Reading an antibody interface on SWC7

One glutamate on a helix of SWR1-complex protein 7 (SWC7), from Kluyveromyces lactis, draws hydrogen bonds from both chains of our starting antibody Fv. All structures and outcomes here are computed, and none has been confirmed by experiment.

Target: MSTQNDSIALLLLQITLYHQQELAHADSSLSLDELLVEPIVDNTVVEKFTSHSMVQIYAPELAPLNIRSIKGLISDLFTNTNIQEPKNLITLANHYYSERLNYLQEEKIPELIQQMKDEYRKLAE

Starting Fv: VH: EVQLVESGGGLVQPGGSLRLSCAASGFTFSSYNMNWVRQAPGKGLEWVSYINTDSDYIHYADSVKGRFTISRDNAKNSLSLQMNSLRDEDTAVYYCARDSTKVTGYLQEMYGMDVWGQGTTVTVSS VL: DIQMTQSPSSVSASVGDRVTITCRASQGIRSWLAWYQQKPGKAPKFLIYKASSLQSGVPSRFSGSGSGTDFTLTISSLQPEDFATYYCQQYHRYPLTFGGGTKVEIK

Modelled complex:
């Protein structure tokens, strides 16, 4: 559960972060530094997230969420993610990226290697 | 190898239209943002337009806004530029260019244009 | 719009010379600057990104420096293949803008 939540959290943060960069690049009145702390969440973020294949496959309950609910998810990430750095989209995304990388390195890859060894053994019998 | 090949340039009268195409090969086209850049004879480079991987972020230079339309077809590995209401000052060599993507952790940002086509020439003349 | 001012517009130099090209932004662009090389009749070639990072395959005689508004491209020992026009380009804000170019010519 938490590893799927970490991947989905990272996806939402990445989509939101990329959108802030595009907004700041297009509008000189917007400060990226401010947007990283208080992101603008509009229909572009909602559509990109809810229609994403990772959401459709691994978290289909999130696909029908509206803009208010997506803003709520982002707010929850800011509130509930425990990190030592000042919280912004970048430091939050770094946290979930690191959690996902640690899971892959320490748990999932060894598990897959063992499954491959077991399947190879069955074929050799 | 990685290639971009433009086509569709030609001679056209003011007020006319042309559609430029750019065929991509040797890389995963759908993973890269794309640009059009032009160069008038004897002049410097001028950025024309940008489109991201999913076509949901599109930008134009003020000089072409409302007249040019950038689009992409990821299934066909092609980038297009529809040019309407052409003017003499649109005379240039038009390049398609791929955004460079450098990964610093999870973040992928534009860092410049690392792959360019050889260009296609558009001449707008009375 | 962010204007990019390149200087000099041209420089005459000999093989082995150190060549310095400057690029100034009308507003701060942090380090979001690229350099390109263009030879006559050819497409531009990507040299440097993020002001100072060399693209793969670019000779180490090329270097970039600067941040904010003032940037330089340096060729430490000019080679025959380096005679070309060089462009800076900011990618901090739309519209993306190029400098006017610096032509490096044989003395």
């Amino acid at each position: 559960m938490s590893t799927q939540n970490d991947s989905i959290a990272l996806l939402l943060l990445q989509i939101t972060l990329y959108h802030q960069q595009e907004l700041a690049h297009a509008d000189s009145s917007l400060s990226l530094d401010e947007l990283l702390v208080e992101p603008i969440v509009d229909n572009t973020v909602v559509e990109k997230f809810t229609s994403h294949s990772m959401v459709q496959i691994y978290a289909p309950e999130l696909a029908p969420l509206n803009i208010r609910s997506i803003k709520g998810l982002i707010s929850d990430l800011f509130t509930n993610t425990n990190i030592q750095e000042p919280k912004n989209l970048i430091t939050l995304a770094n946290h979930y990226y690191s959690e996902r990388l640690n899971y892959l390195q320490e748990e999932k890859i060894p598990e897959l290697i063992q499954q491959m060894k077991d399947e190879y053994r069955k074929l050799a019998e | 190898e990685v290639q971009l090949v433009e086509s569709g340039g030609g001679l056209v009268q003011p007020g006319g239209s042309l559609r430029l195409s750019c065929a991509a090969s040797g890389f995963t086209f759908s993973s890269y943002n794309m640009n059009w850049v032009r160069q008038a004879p004897g002049k410097g480079l001028e950025w024309v337009s940008y489109i991201n991987t999913d076509s949901d972020y599109i930008h134009y230079a003020d000089s072409v806004k409302g007249r040019f339309t950038i689009s992409r077809d990821n299934a066909k590995n092609s980038l297009s530029l529809q040019m309407n209401s052409l003017r003499d000052e649109d005379t240039a060599v038009y390049y398609c260019a791929r955004d460079s993507t450098k990964v610093t952790g999870y973040l992928q940002e534009m860092y410049g244009m690392d792959v360019w086509g050889q260009g296609t020439t558009v001449t707008v003349s009375s | 719009d962010i204007q990019m001012t390149q200087s000099p517009s041209s420089v005459s130099a000999s093989v082995g010379d150190r060549v310095t090209i400057t690029c100034r932004a009308s507003q701060g662009i942090r380090s979001w600057l690229a350099w390109y090389q263009q030879k006559p009749g050819k497409a531009p070639k990507f040299l440097i990104y993020k002001a100072s990072s060399l693209q793969s395959g670019v000779p180490s005689r090329f270097s970039g420096s600067g941040s904010g508004t003032d940037f330089t491209l340096t060729i430490s020992s000019l080679q025959p293949e380096d005679f070309a026009t060089y462009y800076c380009q900011q990618y901090h804000r739309y519209p993306l803008t190029f400098g006017g170019g610096t032509k490096v010519e044989i003395k």

The prefixes H: and L: mark the binder's heavy and light chains, and unprefixed residues are the target's. Numbering is sequential along each chain.

That glutamate, E22, bonds with H:Y50, H:H59 and L:Y94. Around it, H:D54 and H:D56 form salt bridges with K48, CDR-L3 lies against H25, and CDR-H3 reaches toward L17 and A93. This Fv is our first lead.

We begin with H:Y106Q, in CDR-H3. The tyrosine rests on Q14, L17, A93 and N94 and hydrogen-bonds to the I90 backbone. With this swap, the binder is predicted to grip about the same, so the lead stands. The mutant cannot be placed reliably, leaving the tie unexplained.

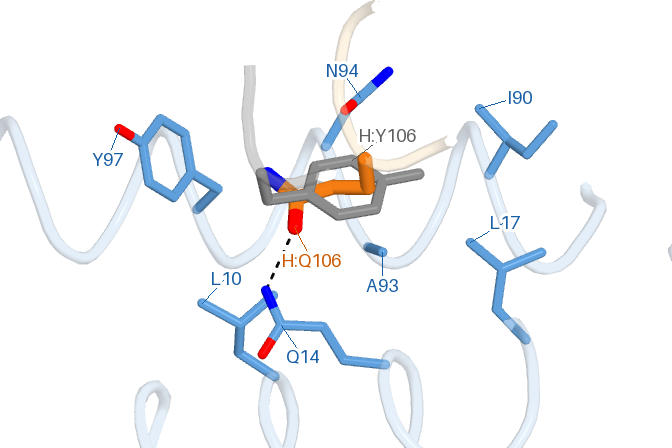
H:Y106Q near Q14, L17, I90, A93 and N94, with the old side chain gray, the new one orange and target residues blue. Each close-up shows one of several predicted models, with close polar atoms joined by dashes; only those that persist from model to model count as bonds in the text.

H:Y106W replaces the same tyrosine with a larger ring system. The predicted effect on binding is positive, and this becomes the current lead. Tryptophan contacts L10, Q14, I90, A93 and Y97 and hydrogen-bonds to N94, while H:L107 gains I90. The indole probably suits this patch by combining nonpolar surface with a well-placed donor.

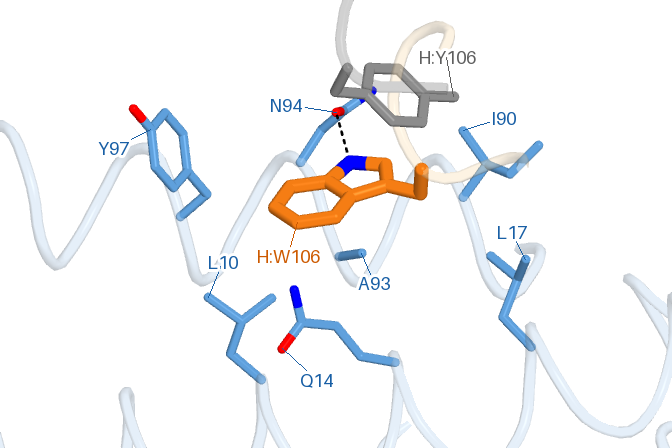
H:Y106W among L10, Q14, I90, A93, N94 and Y97, with the old binder overlaid on the new pose.

Next, H:N52H changes a CDR-H2 asparagine bonded to Y18, and H:W106M replaces the indole beside N94. The forecast is probable impairment, so neither is kept. Histidine only grazes E22, and H:Y57 loses Y18. Methionine retains L10, A93 and Y97 but lacks the N94 bond. Either swap could be responsible.

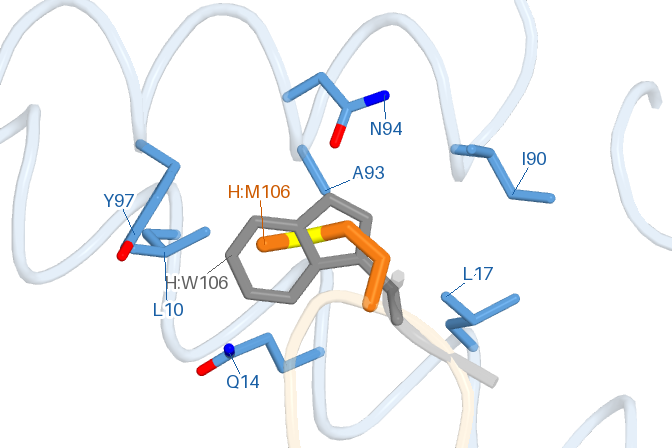
H:W106M beside L10, A93, N94 and Y97.

L:L96W enlarges a CDR-L3 leucine that has no lasting target contact. This mutant is expected to hold on about as well as the current lead, and is set aside. Tryptophan reaches H25 and neighboring residues gain hydrogen bonds, but added contacts evidently need not add up to a benefit.

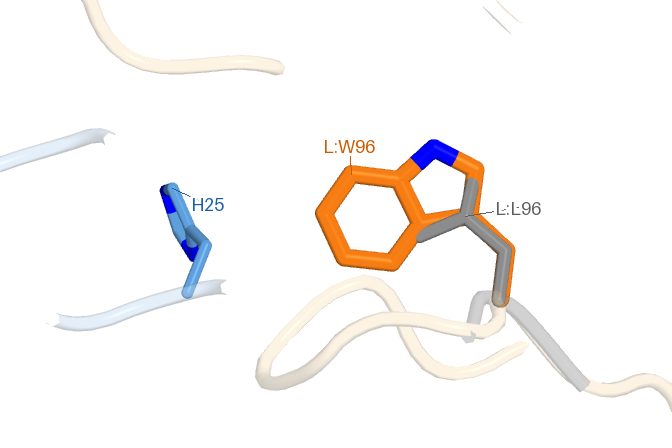
L:L96W beside H25.

Now H:W106N removes the indole from the L10 and Y97 patch, while L:L96D puts a charge in place of the noncontacting leucine. The computed effect is strongly negative, and both are dropped. No dependable pose emerges. Lost nonpolar surface and a poorly solvated carboxylate are both plausible causes.

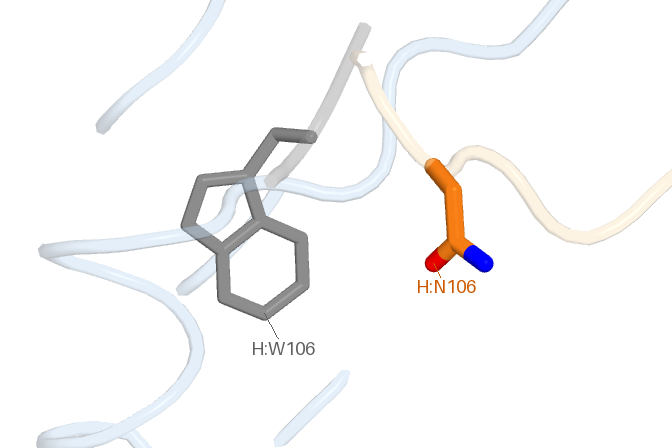
H:W106N, with the old binder overlaid on the new pose.

L:Y91S and L:L96Y change two CDR-L3 residues, neither in steady contact with SWC7. The prediction is probable improvement, and both join the current lead. The new residues make no steady contact either, but L:Y94 now lies against E22 and bonds to it. Perhaps redistributing bulk positions the loop better.

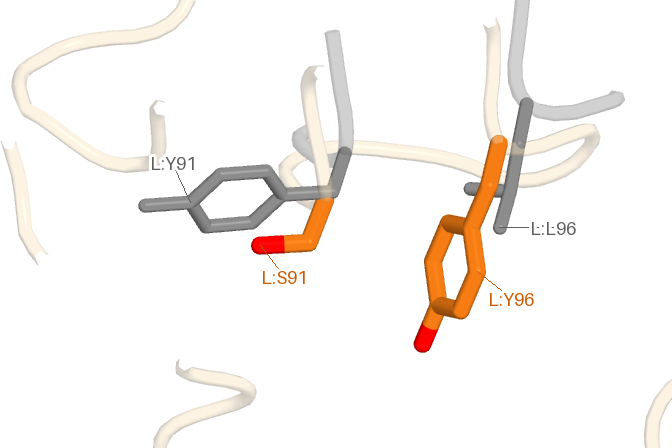
L:Y91S and L:L96Y, with no target residue near enough to draw.

H:L107Q makes a polar residue of the CDR-H3 leucine touching L17, Q21 and I90, and L:S91Y reverts the noncontacting serine. This binder is predicted to grip far worse and is discarded. Its pose is uncertain, though glutamine would plausibly suit L17 and I90 poorly, and the reversion may contribute.

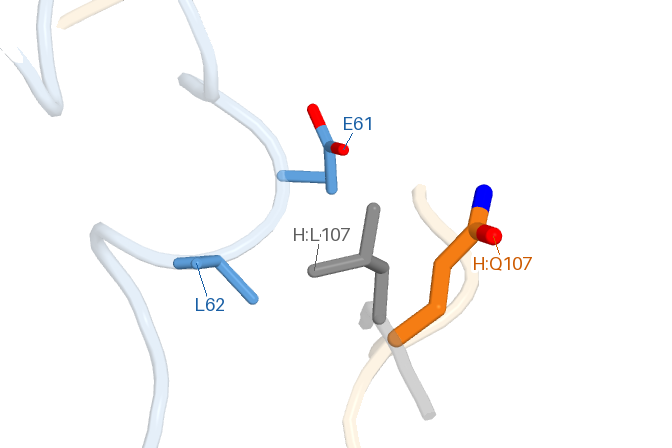
H:L107Q near E61 and L62, with the old binder overlaid on the new pose.

The same L:S91Y reversion now accompanies H:Y57W. This CDR-H2 tyrosine sits against Y18, H19, E22 and T44, hydrogen-bonding to H19. The modelled effect is strongly negative, so the lead is unchanged. Tryptophan trades T44 for L23 and loses the H19 bond. L:Y91 brushes H25, while L:R93 releases A24 and S28. Extra bulk may disturb either loop.

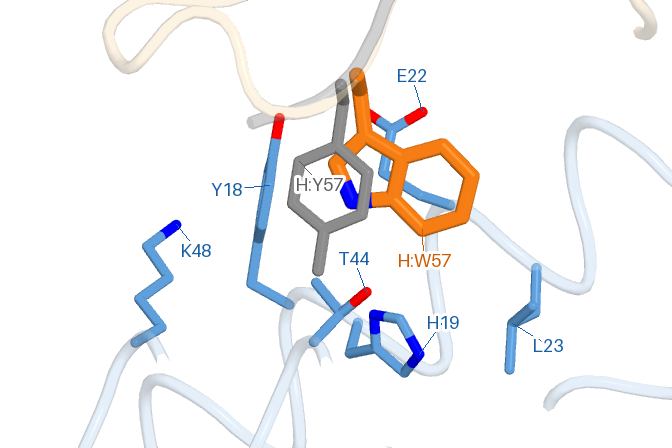
H:Y57W among Y18, H19, E22, L23 and T44.

H:H59Y replaces the CDR-H2 histidine bonded to E22, and H:W106L shrinks the residue spanning L10, L17, A93, N94 and Y97. The forecast is probable impairment, by a wide margin, and the pair is dropped. Tyrosine meets A26 without bonding to E22, leucine reaches only Q14, and H:L107 loses Q21 and I90. The vacated patch is a likely cause, though neither swap is isolated.

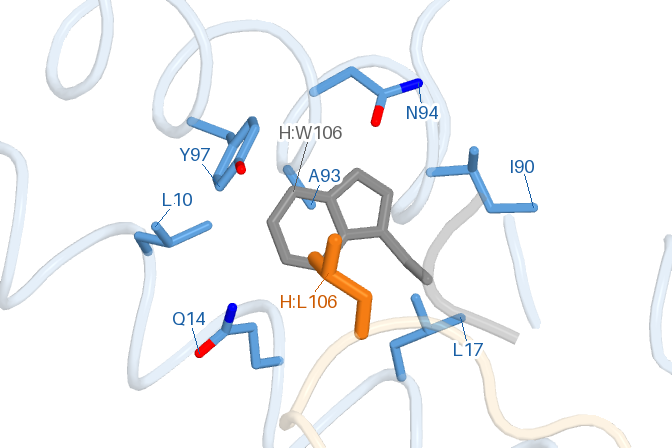
H:W106L with L10, Q14, L17, A93, N94 and Y97.

H:H59N and L:Y94N shorten two hydrogen-bond partners of E22, the second of which also covers H25 and A26. This mutant is expected to grip worse and is not kept. H:N59 scarcely reaches A26, and L:N94 keeps only its backbone bond to H25. Asparagine seems too short to engage E22 from either position, although H:Y50 picks up that glutamate.

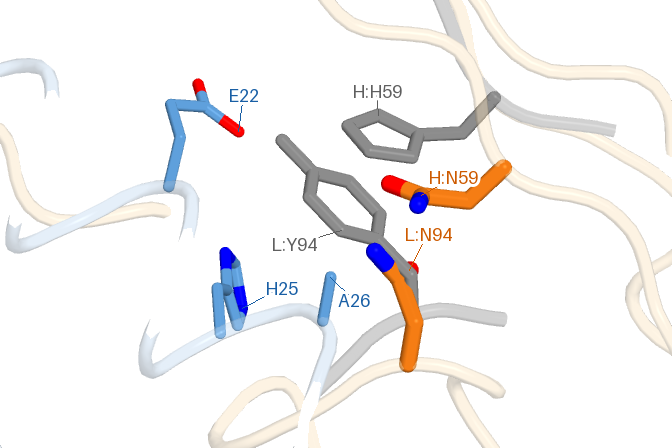
L:Y94N and H:H59N around E22, H25 and A26.

L:S91Y with L:Y96R revisits the two CDR-L3 positions lacking steady contacts. The predicted effect is strongly negative, and the current lead stays. Without a trustworthy pose, we can only suspect that added bulk and charge unsettle the loop.

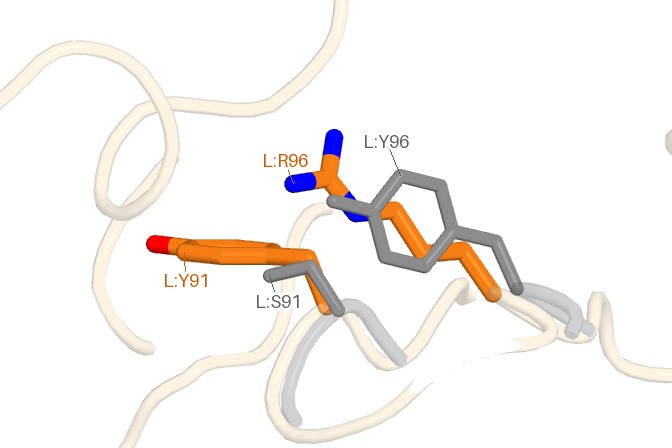
L:S91Y and L:Y96R, with the old binder overlaid on the new pose.

H:H59Y again replaces the histidine bonded to E22, now with H:M110W at a CDR-H3 methionine that just grazes E22. The prediction is probable improvement, and both enter the current lead. This time tyrosine bonds to E22 as well as touching A26. Tryptophan settles against H25, which L:Y96 now also touches and hydrogen-bonds. Enclosing H25 in aromatic rings may help, but the credit belongs to the pair.

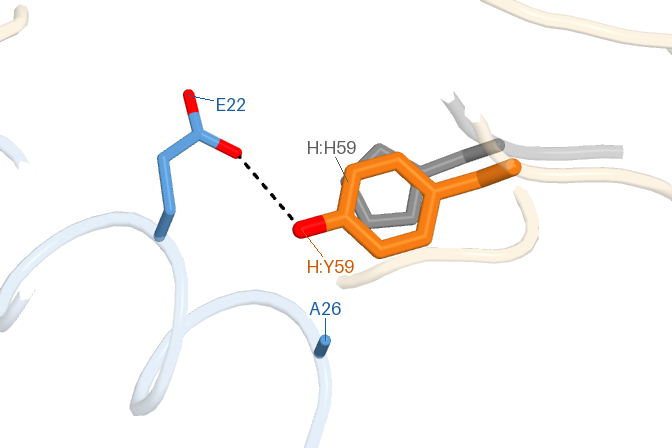
H:H59Y beside E22 and A26.

H:W106Q replaces the indole that covers the L10 and Y97 patch and bonds to N94, while H:Q108Y changes a glutamine lying on Y18. The modelled grip is about the same, so the lead is retained. H:Q106 bonds to Q14 and N94 and touches A93. H:Y108 preserves the Y18 contact and a backbone bond to Q21, while H:Y59 loses its E22 bond. Polar bonds or the new tyrosine may offset the missing indole.

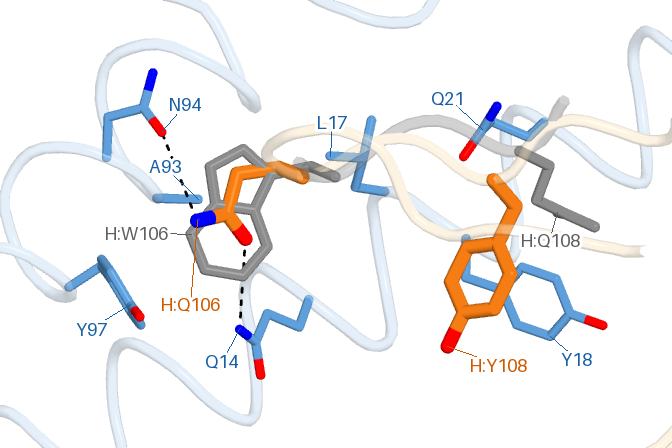
H:W106Q and H:Q108Y with Q14, Y18, Q21, A93 and N94.

H:D56Q neutralizes a CDR-H2 aspartate paired with K48, and L:Y96T removes a ring bonded to H25. The computed effect is strongly negative, and neither is kept. Glutamine touches T44 and K48 without a salt bridge, threonine makes no lasting contact, and L:Y94 lets go of E22 and A26. Losses on both chains may contribute.

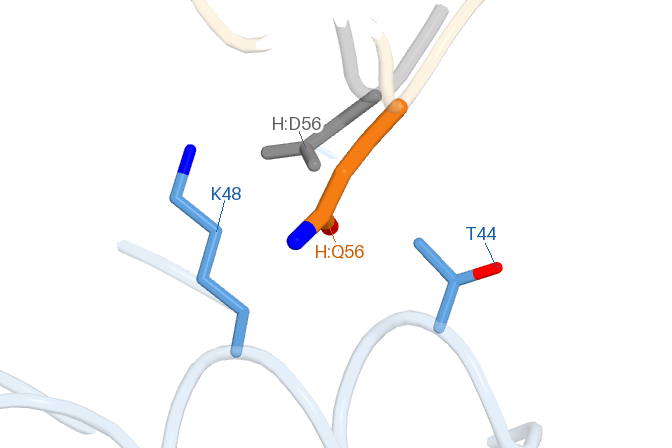
H:D56Q beside T44 and K48.

The best design overall carries H:H59Y, H:Y106W, H:M110W, L:Y91S and L:L96Y. It is predicted to bind far better than the start, through a confidently modelled interface.

Final Fv: VH: EVQLVESGGGLVQPGGSLRLSCAASGFTFSSYNMNWVRQAPGKGLEWVSYINTDSDYIYYADSVKGRFTISRDNAKNSLSLQMNSLRDEDTAVYYCARDSTKVTGWLQEWYGMDVWGQGTTVTVSS VL: DIQMTQSPSSVSASVGDRVTITCRASQGIRSWLAWYQQKPGKAPKFLIYKASSLQSGVPSRFSGSGSGTDFTLTISSLQPEDFATYYCQQSHRYPYTFGGGTKVEIK

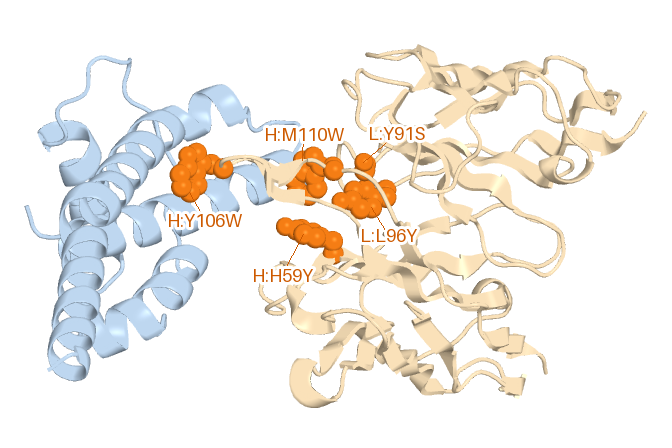
The final complex, with the target pale blue, the binder pale orange and side chains that differ from the start as orange spheres.

What, then, does SWC7 want? In CDR-H3, the predictions favor a residue at H:106 that can reach and bond to N94: tryptophan, although glutamine keeps pace alongside H:Y108. They also favor nonpolar H:L107 against I90. In CDR-H2, they favor acidic H:D54 and H:D56 facing K48, and H:Y57 bonded to H19. E22 is best served by long hydrogen-bond donors, H:Y59 and L:Y94, and H25 by aromatic neighbors, H:W110 and L:Y96, with small L:S91 nearby.

The warnings all come from paired swaps and are correspondingly less certain. The predictions disfavor methionine, leucine or asparagine at H:106, glutamine at H:107, tryptophan at H:57, and a charged or small residue at L:96. They also argue against restoring L:Y91, shortening the partners of E22, or giving up the charge at H:56.